The target was a CBS domain-containing protein from Flavobacteriaceae.

Target sequence: MISLQEFIIRKNKYFDLETSFSDVVDVLINKNLTHFPVVENGIFLGNISLDDAETFTQNNPIEDARALFEIFFVRETSFWFEVLELFSKHQTNIIPVLDKNNKVVGYYLFDDVIPFFNETPFLKEIGTTVIIEKDIYSYSISQVSQIFEINNSKILGIIISEVEGNIAQIIIKATSININEIIQSLRRYEYNIISEHIEDQFLSDLKDRSDYLDKYLNI

Starting binder: SLFFLELILFDKDGRKLYTFRFTFTDADRKADGKSNGKKSKSVAARMARKFLNLALESAERNS

The predicted pose of the binder on its target:
Amino acid sequence: MISLQEFIIRKNKYFDLETSFSDVVDVLINKNLTHFPVVENGIFLGNISLDDAETFTQNNPIEDARALFEIFFVRETSFWFEVLELFSKHQTNIIPVLDKNNKVVGYYLFDDVIPFFNETPFLKEIGTTVIIEKDIYSYSISQVSQIFEINNSKILGIIISEVEGNIAQIIIKATSININEIIQSLRRYEYNIISEHIEDQFLSDLKDRSDYLDKYLNI
Amino acid sequence: SLFFLELILFDKDGRKLYTFRFTFTDADRKADGKSNGKKSKSVAARMARKFLNLALESAERNS
């Protein structure tokens, strides 16, 4: 398994306090970055955002925005989910990495970190994906979780998404045990069943038996 | 108004590991992150869309 630390982009050049706002804006737009680290005399001062840089006079030095620098970073030892949390918390697509001496050694880009989602049980484990909807003010994840637990199905992941019309769309990946009973229970609690996608463990077993595969390839 | 996406991760044994919550505007929710002179400013919306798309693509592979 490739460690997250191998994705650290280890470049040495960051903005300093003498960098102009126009240079910041140009760099961030061209690289599609929301933020970038500011370092002065080897000292990490924080991250300047494109949003803030666009509000200042072009030729002025970014020292004028020093009070607005956002302080966020991770360590080289940080786990994937800790890094992921900072992207959301700070509305950033870049996170500086500091060593134990508080020197900037590089940064993560969210496009490089997001693919580690594929390594989670949510996406790697065999199971069933159930997609349901309910009014945003009346759904309960604890209720949904209990329905799966009572039916001996282990939840591997949940995505709750607010959609237009005050609806919560809920995507649940779980082990393929008692799914029909689970769906009946979800309906009884007034969840709308949008779709269900059962990964075919039984068909996988049958494919190990000769000739059955030809029948499925014609579907 | 603000919209949200929440991602709840579990281990193989069904134990909850981590919960992430992303919030964004309705306009950012509908966009795919493209803009004509300013980049999309909603990292949360772009990230939420990538997670949602990965989950849906995984589900569709087996239907």
């Amino acid at each position: 398994m490739i460690s997250l630390q191998e994705f650290i982009i280890r470049k040495n050049k960051y903005f300093d306090l003498e960098t102009s706002f126009s240079d910041v804006v140009d760099v961030l737009i061209n690289k599609n970055l929301t933020h970038f680290p500011v370092v002065e005399n080897g000292i990490f001062l924080g991250n300047i955002s494109l949003d803030d840089a666009e509000t200042f006079t072009q030729n002025n030095p970014i020292e004028d925005a020093r009070a607005l620098f956002e302080i966020f970073f991770v360590r080289e030892t940080s786990f994937w989910f800790e890094v992921l949390e900072l992207f959301s918390k700070h509305q950033t697509n870049i996170i500086p990495v500091l060593d134990k001496n508080n020197k900037v050694v590089g940064y993560y880009l969210f496009d490089d970190v997001i693919p580690f989602f594929n390594e989670t049980p949510f996406l790697k484990e065999i199971g069933t994906t159930v997609i349901i909807e309910k009014d945003i003010y009346s759904y309960s994840i604890s209720q949904v979780s209990q329905i799966f637990e009572i039916n001996n199905s282990k939840i591997l992941g949940i995505i709750i998404s607010e959609v237009e019309g005050n609806i919560a769309q809920i995507i649940i990946k779980a082990t393929s045990i008692n799914i029909n009973e689970i769906i009946q229970s979800l309906r009884r609690y007034e969840y709308n069943i949008i779709s269900e996608h059962i990964e075919d463990q039984f068909l996988s077993d049958l494919k190990d038996r000769s000739d059955y595969l030809d029948k499925y390839l014609n579907i | 108004s603000l919209f949200f996406l929440e991602l709840i991760l579990f281990d193989k044994d069904g134990r909850k590991l981590y919960t992430f919550r992303f919030t964004f505007t309705d306009a950012d929710r509908k966009a795919d992150g493209k803009s004509n002179g300013k980049k999309s400013k909603s990292v949360a919306a772009r990230m939420a869309r990538k997670f949602l798309n990965l989950a849906l693509e995984s589900a569709e592979r087996n239907s």

All structures and binding outcomes here were computed, not measured.

## Design 1: first strand, loop and second helix

The binder received F4->D, K41->E and S58->I. F4 had lain against target I136, I160 and E162, S58 had grazed target L123, and K41 had no steady partner. Following these swaps, the binder was predicted to bind far less tightly than the starting design, which remained the incumbent. No reliable pose emerged. Replacing a ring with a carboxylate beside a glutamate may have hurt, but no swap was isolated.

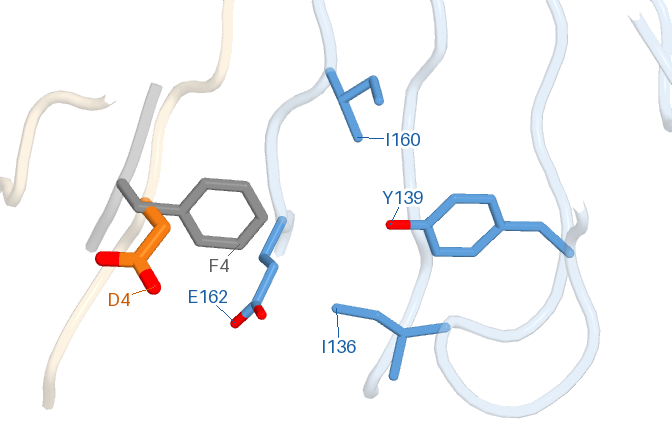
F4->D beside target I136, Y139, I160 and E162, with the old side chain gray, the new one orange and target residues blue. Here and below, any dashes link polar atoms that lie close in one sampled model; the text follows the consensus of the predictions, so the two can differ.

## Design 2: position 43

V43->I lengthened a second-helix side chain that had touched target Q91, T92 and N93. Computationally, this binder compared favorably with the incumbent and replaced it. Isoleucine gave up N93 but reached target F87 and F110, and binder F51 gained target W80. The extra carbon probably buried more aromatic surface.

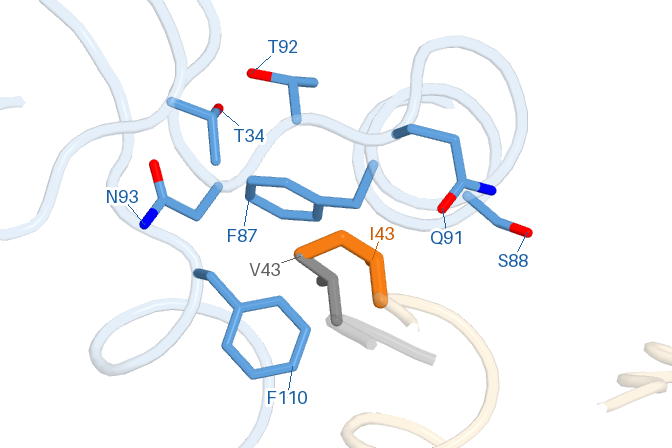
V43->I among target F87, Q91, T92, N93 and F110.

## Design 3: position 51

F51->L removed a second-helix ring nestled among target W80, L84, I114 and F117. Put simply, the modelled binder stuck about as well as before, and the incumbent stayed. Leucine kept only W80 and F117, but binder L54 and S58 gained contacts with target I114 and L123, respectively, perhaps compensating.

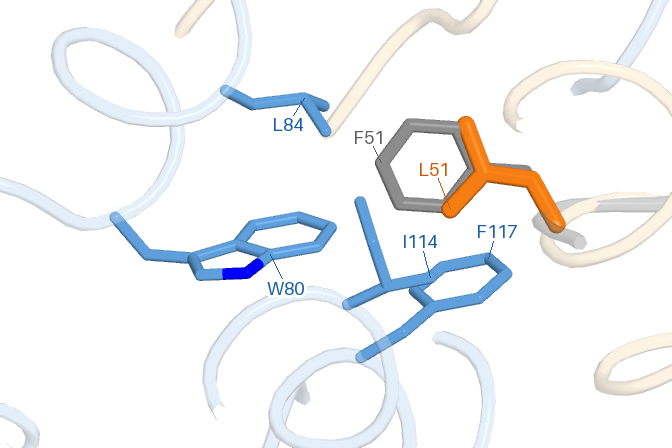
F51->L with target W80, L84, I114 and F117.

## Design 4: positions 9, 13 and 60

This design combined L9->I, D13->E and E60->P. On the first strand, L9 had touched target W80, while D13 and E60 had only brushed target K154 and H197. Following these swaps, predicted binding was much weaker, and they were dropped. The binder found no dependable placement. Proline may have disrupted the second helix, or isoleucine may have fitted poorly.

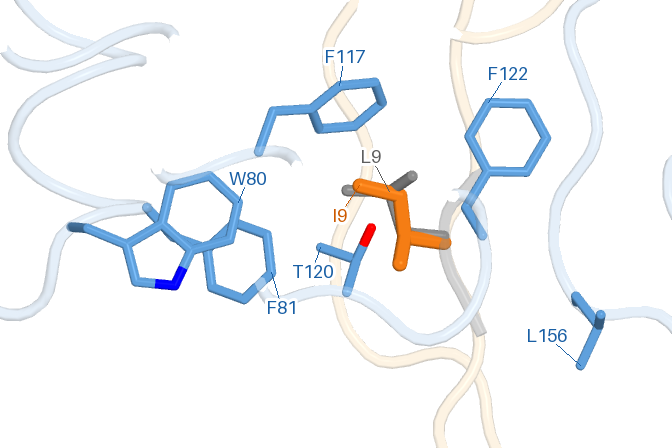
L9->I near target W80, F81, F117 and F122.

## Design 5: position 55

A55->Y enlarged a second-helix residue that had rested on target F122. Computationally, the binder compared unfavorably with the incumbent, which was retained. Tyrosine additionally reached target L123, I159 and L206, but the pose shifted, and binder L7, I8 and F51 each lost a contact. The ring was probably too bulky for the original seating.

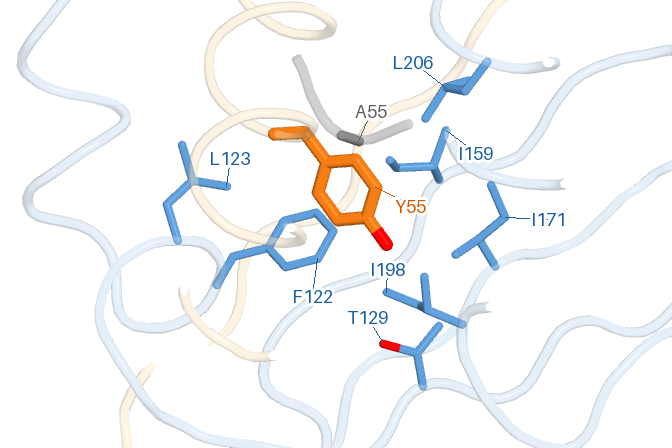
A55->Y among target F122, L123, I159 and L206.

## Design 6: both strands and the second helix

L5->F, F20->L and R46->Q came together. L5 had touched target I159 and S161, and F20 target F81, L84 and E85. R46 had leaned on target F110 and formed a salt bridge with D111. Put simply, the binder was predicted to stick more tightly, and it became the incumbent.

F5 kept the same partners, L20 released F81, and Q46 held F110 without the salt bridge. Binder F3 gained target V163, while F4 traded target I136 for Y139 and added a hydrogen bond to E162. That end of the strand may have seated better, although binder F10 lost its backbone bond to target L156. No single swap could be credited.

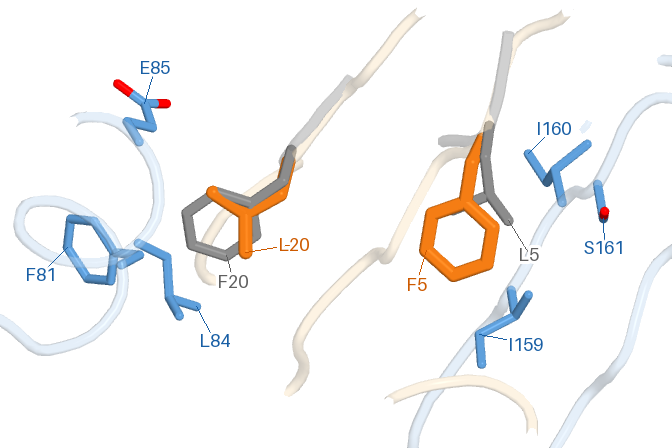
F20->L and L5->F with target F81, L84, E85, I159 and S161.

## Design 7: position 5

F5->Y added a hydroxyl to the ring lying against target I159 and S161. Following this swap, the binder was expected to bind far less tightly, and F5 was kept. Tyrosine left I159 for target L213, the pose moved, and the recent gains at binder F3 and F4 disappeared. Since leucine and phenylalanine had both been accommodated, the site probably disfavored a polar tip.

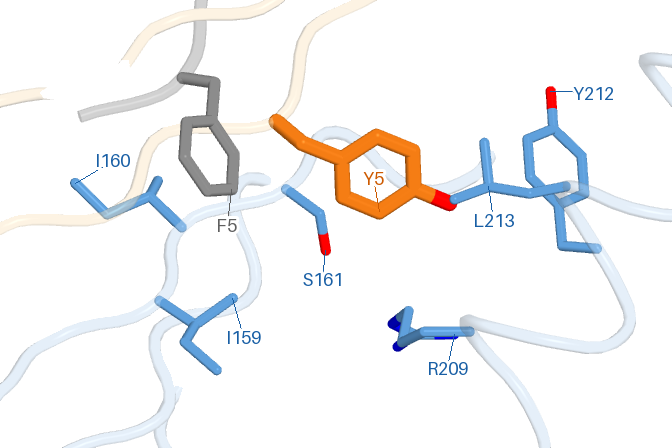
F5->Y near target I159, S161 and L213.

## Design 8: first helix and loop

D28->E, G37->L and K38->S altered residues without lasting target contacts. Computationally, the binder bound comparably to the incumbent, which stood. The replacements also stayed clear of the target, which probably explained the tolerance.

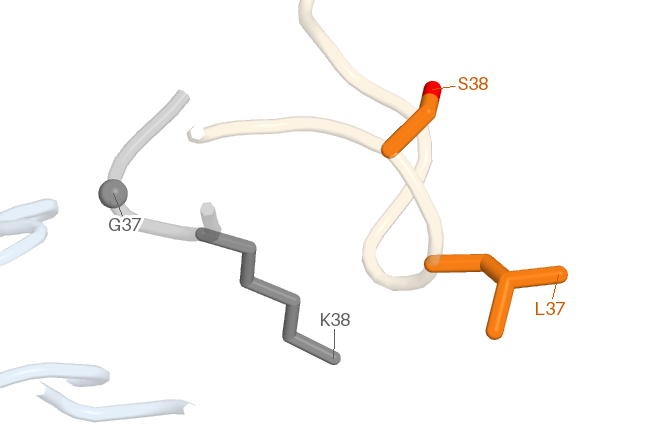
G37->L and K38->S, with the old binder overlaid on the new pose and no target residue close enough to draw.

## Design 9: position 3

F3->Y modified a first-strand ring touching target E162 and V163. Put simply, predicted binding was about the same, and the swap was not adopted. Tyrosine kept only E162, while binder N62 gained a backbone bond with target D200. Here at the strand's end, the hydroxyl may have had access to water.

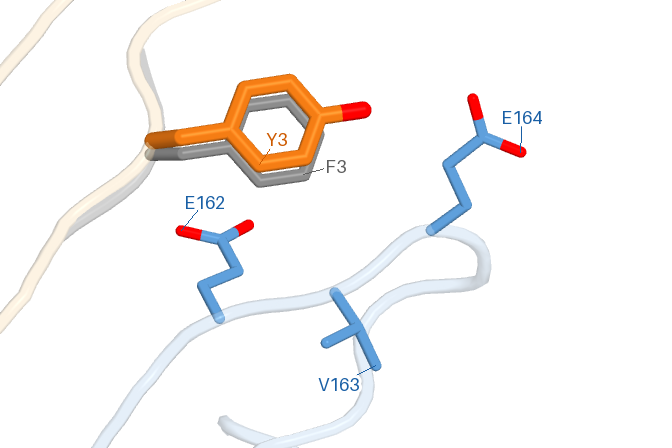
F3->Y beside target E162, V163 and E164.

## Design 10: positions 18, 58 and 59

The swaps were Y18->I, S58->M and A59->M. On the second strand, Y18 had touched target F81 and hydrogen-bonded to E85. S58 had skimmed target L123, and A59 had met target T129. Following these swaps, modelled binding was much weaker, and the incumbent remained.

I18 lost the hydrogen bond, M58 reached target F122, L123 and K173, and M59 reached target F202, L203 and L206. The pose shifted, suggesting crowding by the methionines, though the lost bond could also have mattered.

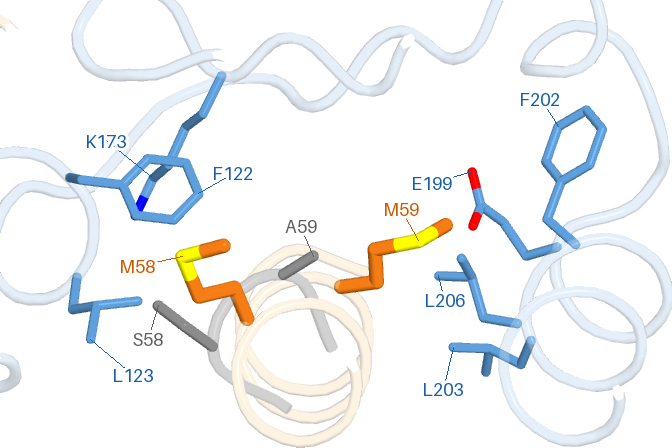
A59->M and S58->M with target F122, L123, K173, F202, L203 and L206.

## Design 11: the loop

G37->L and K38->S returned alongside S40->R, all at positions lacking steady target contacts. Computationally, this binder compared very unfavorably with the incumbent and was discarded. R40 formed a salt bridge with target D51, but binder F4 and Y18 lost hydrogen bonds to target E162 and E85. Design 8 had tolerated the other two swaps, so arginine was the likely cause, perhaps by tugging the binder out of its best fit.

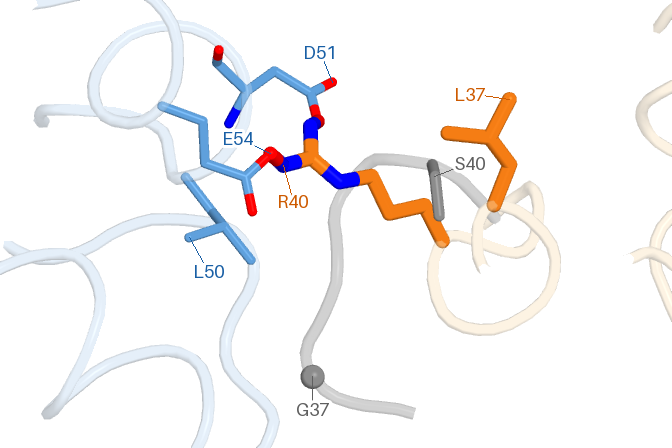
S40->R and G37->L near target L50, D51 and E54, with the old binder overlaid on the new pose.

## Design 12: position 57

E57->A removed a second-helix charge with no consistent target partner. Put simply, the binder was predicted to stick much as before, leaving the incumbent in place. Alanine made no contact either, so the charge appeared dispensable.

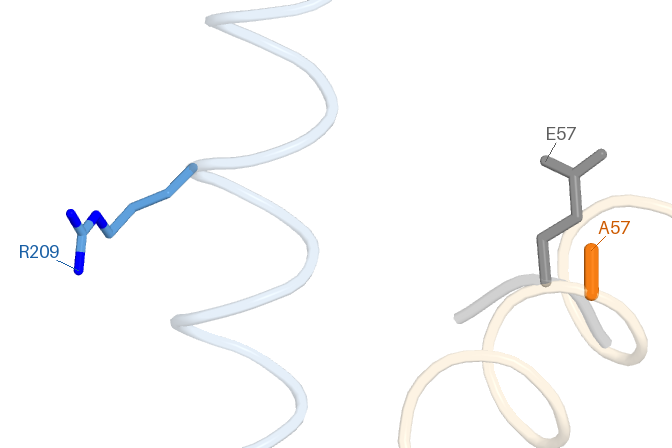
E57->A near target R209.

## Design 13: along the first strand

This design carried F3->L, I8->K and K12->E. F3 had touched target E162 and V163, I8 had paired with target I158 through backbone and side chain, and K12 had lain against target E125. Following these swaps, predicted binding fell sharply, and none was kept.

L3 retained only E162, and E12 lost its partner. K8 preserved the backbone bond but lay against target I141 and I160 in a shifted pose. A charge among isoleucines, or repulsion between binder E12 and target E125, could have been responsible.

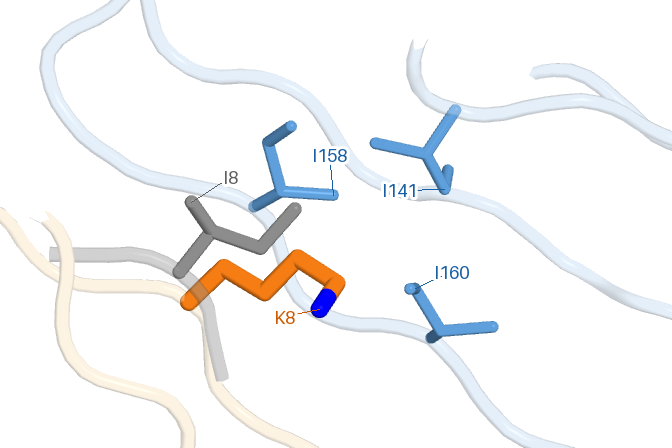
I8->K with target I141, I158 and I160.

## Design 14: position 39

K39->R changed a loop residue that had touched target D51. Computationally, the binder performed comparably to the incumbent, which was kept. Arginine found no steady partner, suggesting that the original contact contributed little.

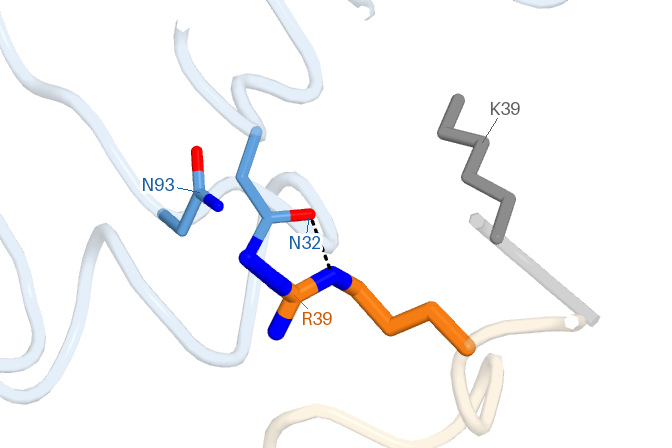
K39->R near target N32 and N93, with the old binder overlaid on the new pose.

## Design 15: the C-terminus

S63->Y enlarged the terminal residue, previously in glancing contact with target I198. Put simply, modelled binding stayed about level, and serine was retained. Tyrosine rested on target H197, but a contact on a presumably mobile tail may have been worth little.

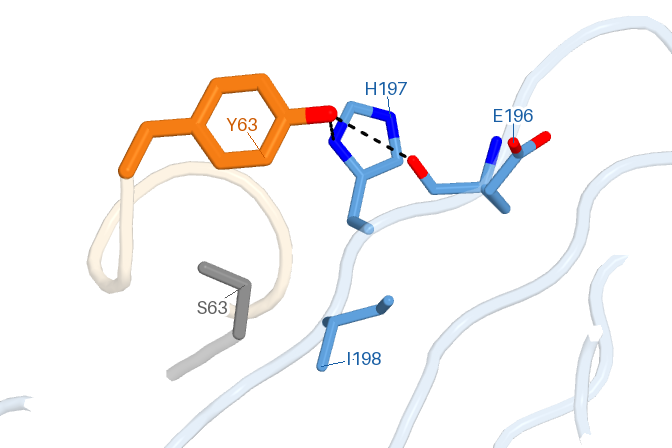
S63->Y beside target E196, H197 and I198, with the old binder overlaid on the new pose.

## Design 16: positions 4, 29 and 51

F4->I, R29->Q and F51->V were combined. F4 had touched target Y139, I160 and E162, and first-helix R29 had formed a salt bridge with target E164. F51 had contacted target W80, L84, I114 and F117. Following these swaps, the binder was predicted to bind far less tightly, and the incumbent held.

I4 kept only E162, V51 kept only F117, and binder positions 29 and 30 both lost their bridges to E164. Any of these losses could have contributed.

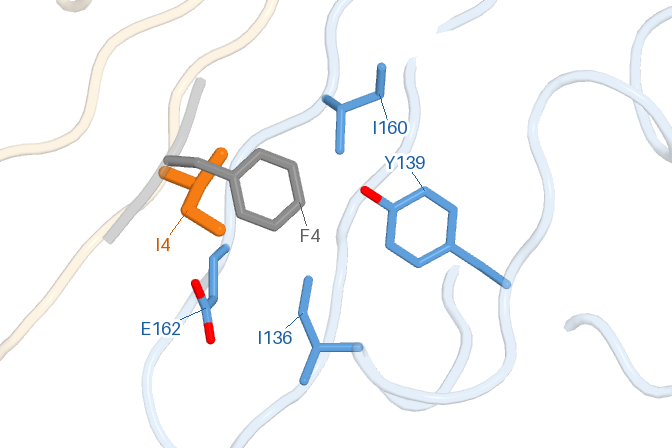
F4->I beside target I136, Y139, I160 and E162.

## Design 17: position 51

F51->L was tried on the newer incumbent, whose ring still touched target W80, L84, I114 and F117. Computationally, the two bound comparably, and F51 stayed. Leucine kept only F117, while binder M47 gained target F87. As in design 3, a neighbor may have compensated.

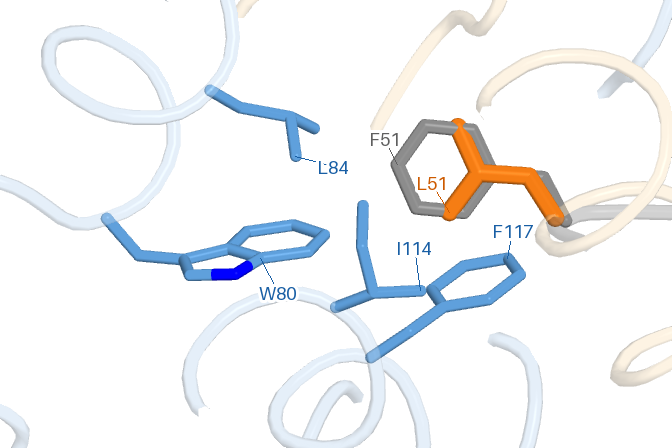
F51->L among target W80, L84, I114 and F117.

## Design 18: position 54

L54->I altered the branching of a second-helix residue resting on target F117. Put simply, predicted binding was essentially unchanged, and the swap was not carried forward. Isoleucine kept F117 and added target L123, suggesting that either hydrophobic shape sufficed.

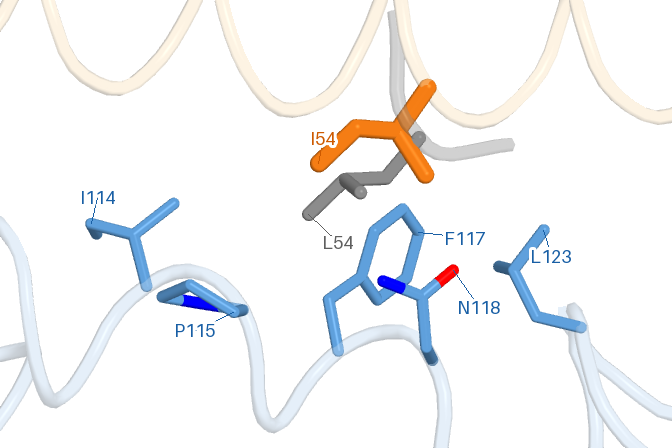
L54->I near target I114, F117 and L123.

## What the predictions favored

The best binder was design 6, carrying V43->I, L5->F, F20->L and R46->Q. It was predicted to bind better than the starting design, with a confidently modelled interface.

Final binder: SLFFFELILFDKDGRKLYTLRFTFTDADRKADGKSNGKKSKSIAAQMARKFLNLALESAERNS

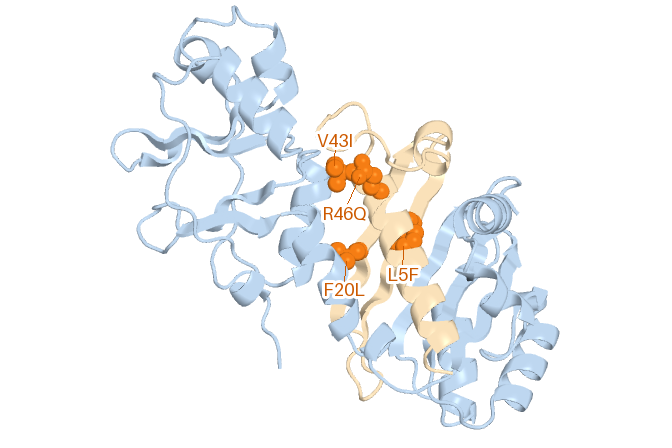
The final complex, with the target pale blue, the binder pale orange and the side chains changed from the start as orange spheres.

The predictions favored a binder strand whose positions 4, 6 and 8 paired with the backbone of target E162, I160 and I158. The best design lined it with hydrophobic side chains: phenylalanine at 4, 5 and 10, leucine at 7 and 9, and isoleucine at 8. It also kept binder Y18 bonded to target E85 and binder R29 and K30 bridged to target E164, though these were never tested alone.

Along the second helix, the models preferred isoleucine to valine at 43, against target F87 and F110. They accepted phenylalanine or leucine at 51 and leucine or isoleucine at 54, both facing target F117, with M47 covering target L84 and I114. Alanine suited 55, against target F122.

The predictions argued against a hydroxyl on the ring at binder position 5, a bulky ring at 55 and probably arginine at 40. Combinations placing charge at 4 or 8, methionines at 58 and 59, or proline at 60 also fared poorly. Extra contacts brought no predicted benefit when the pose shifted to make them.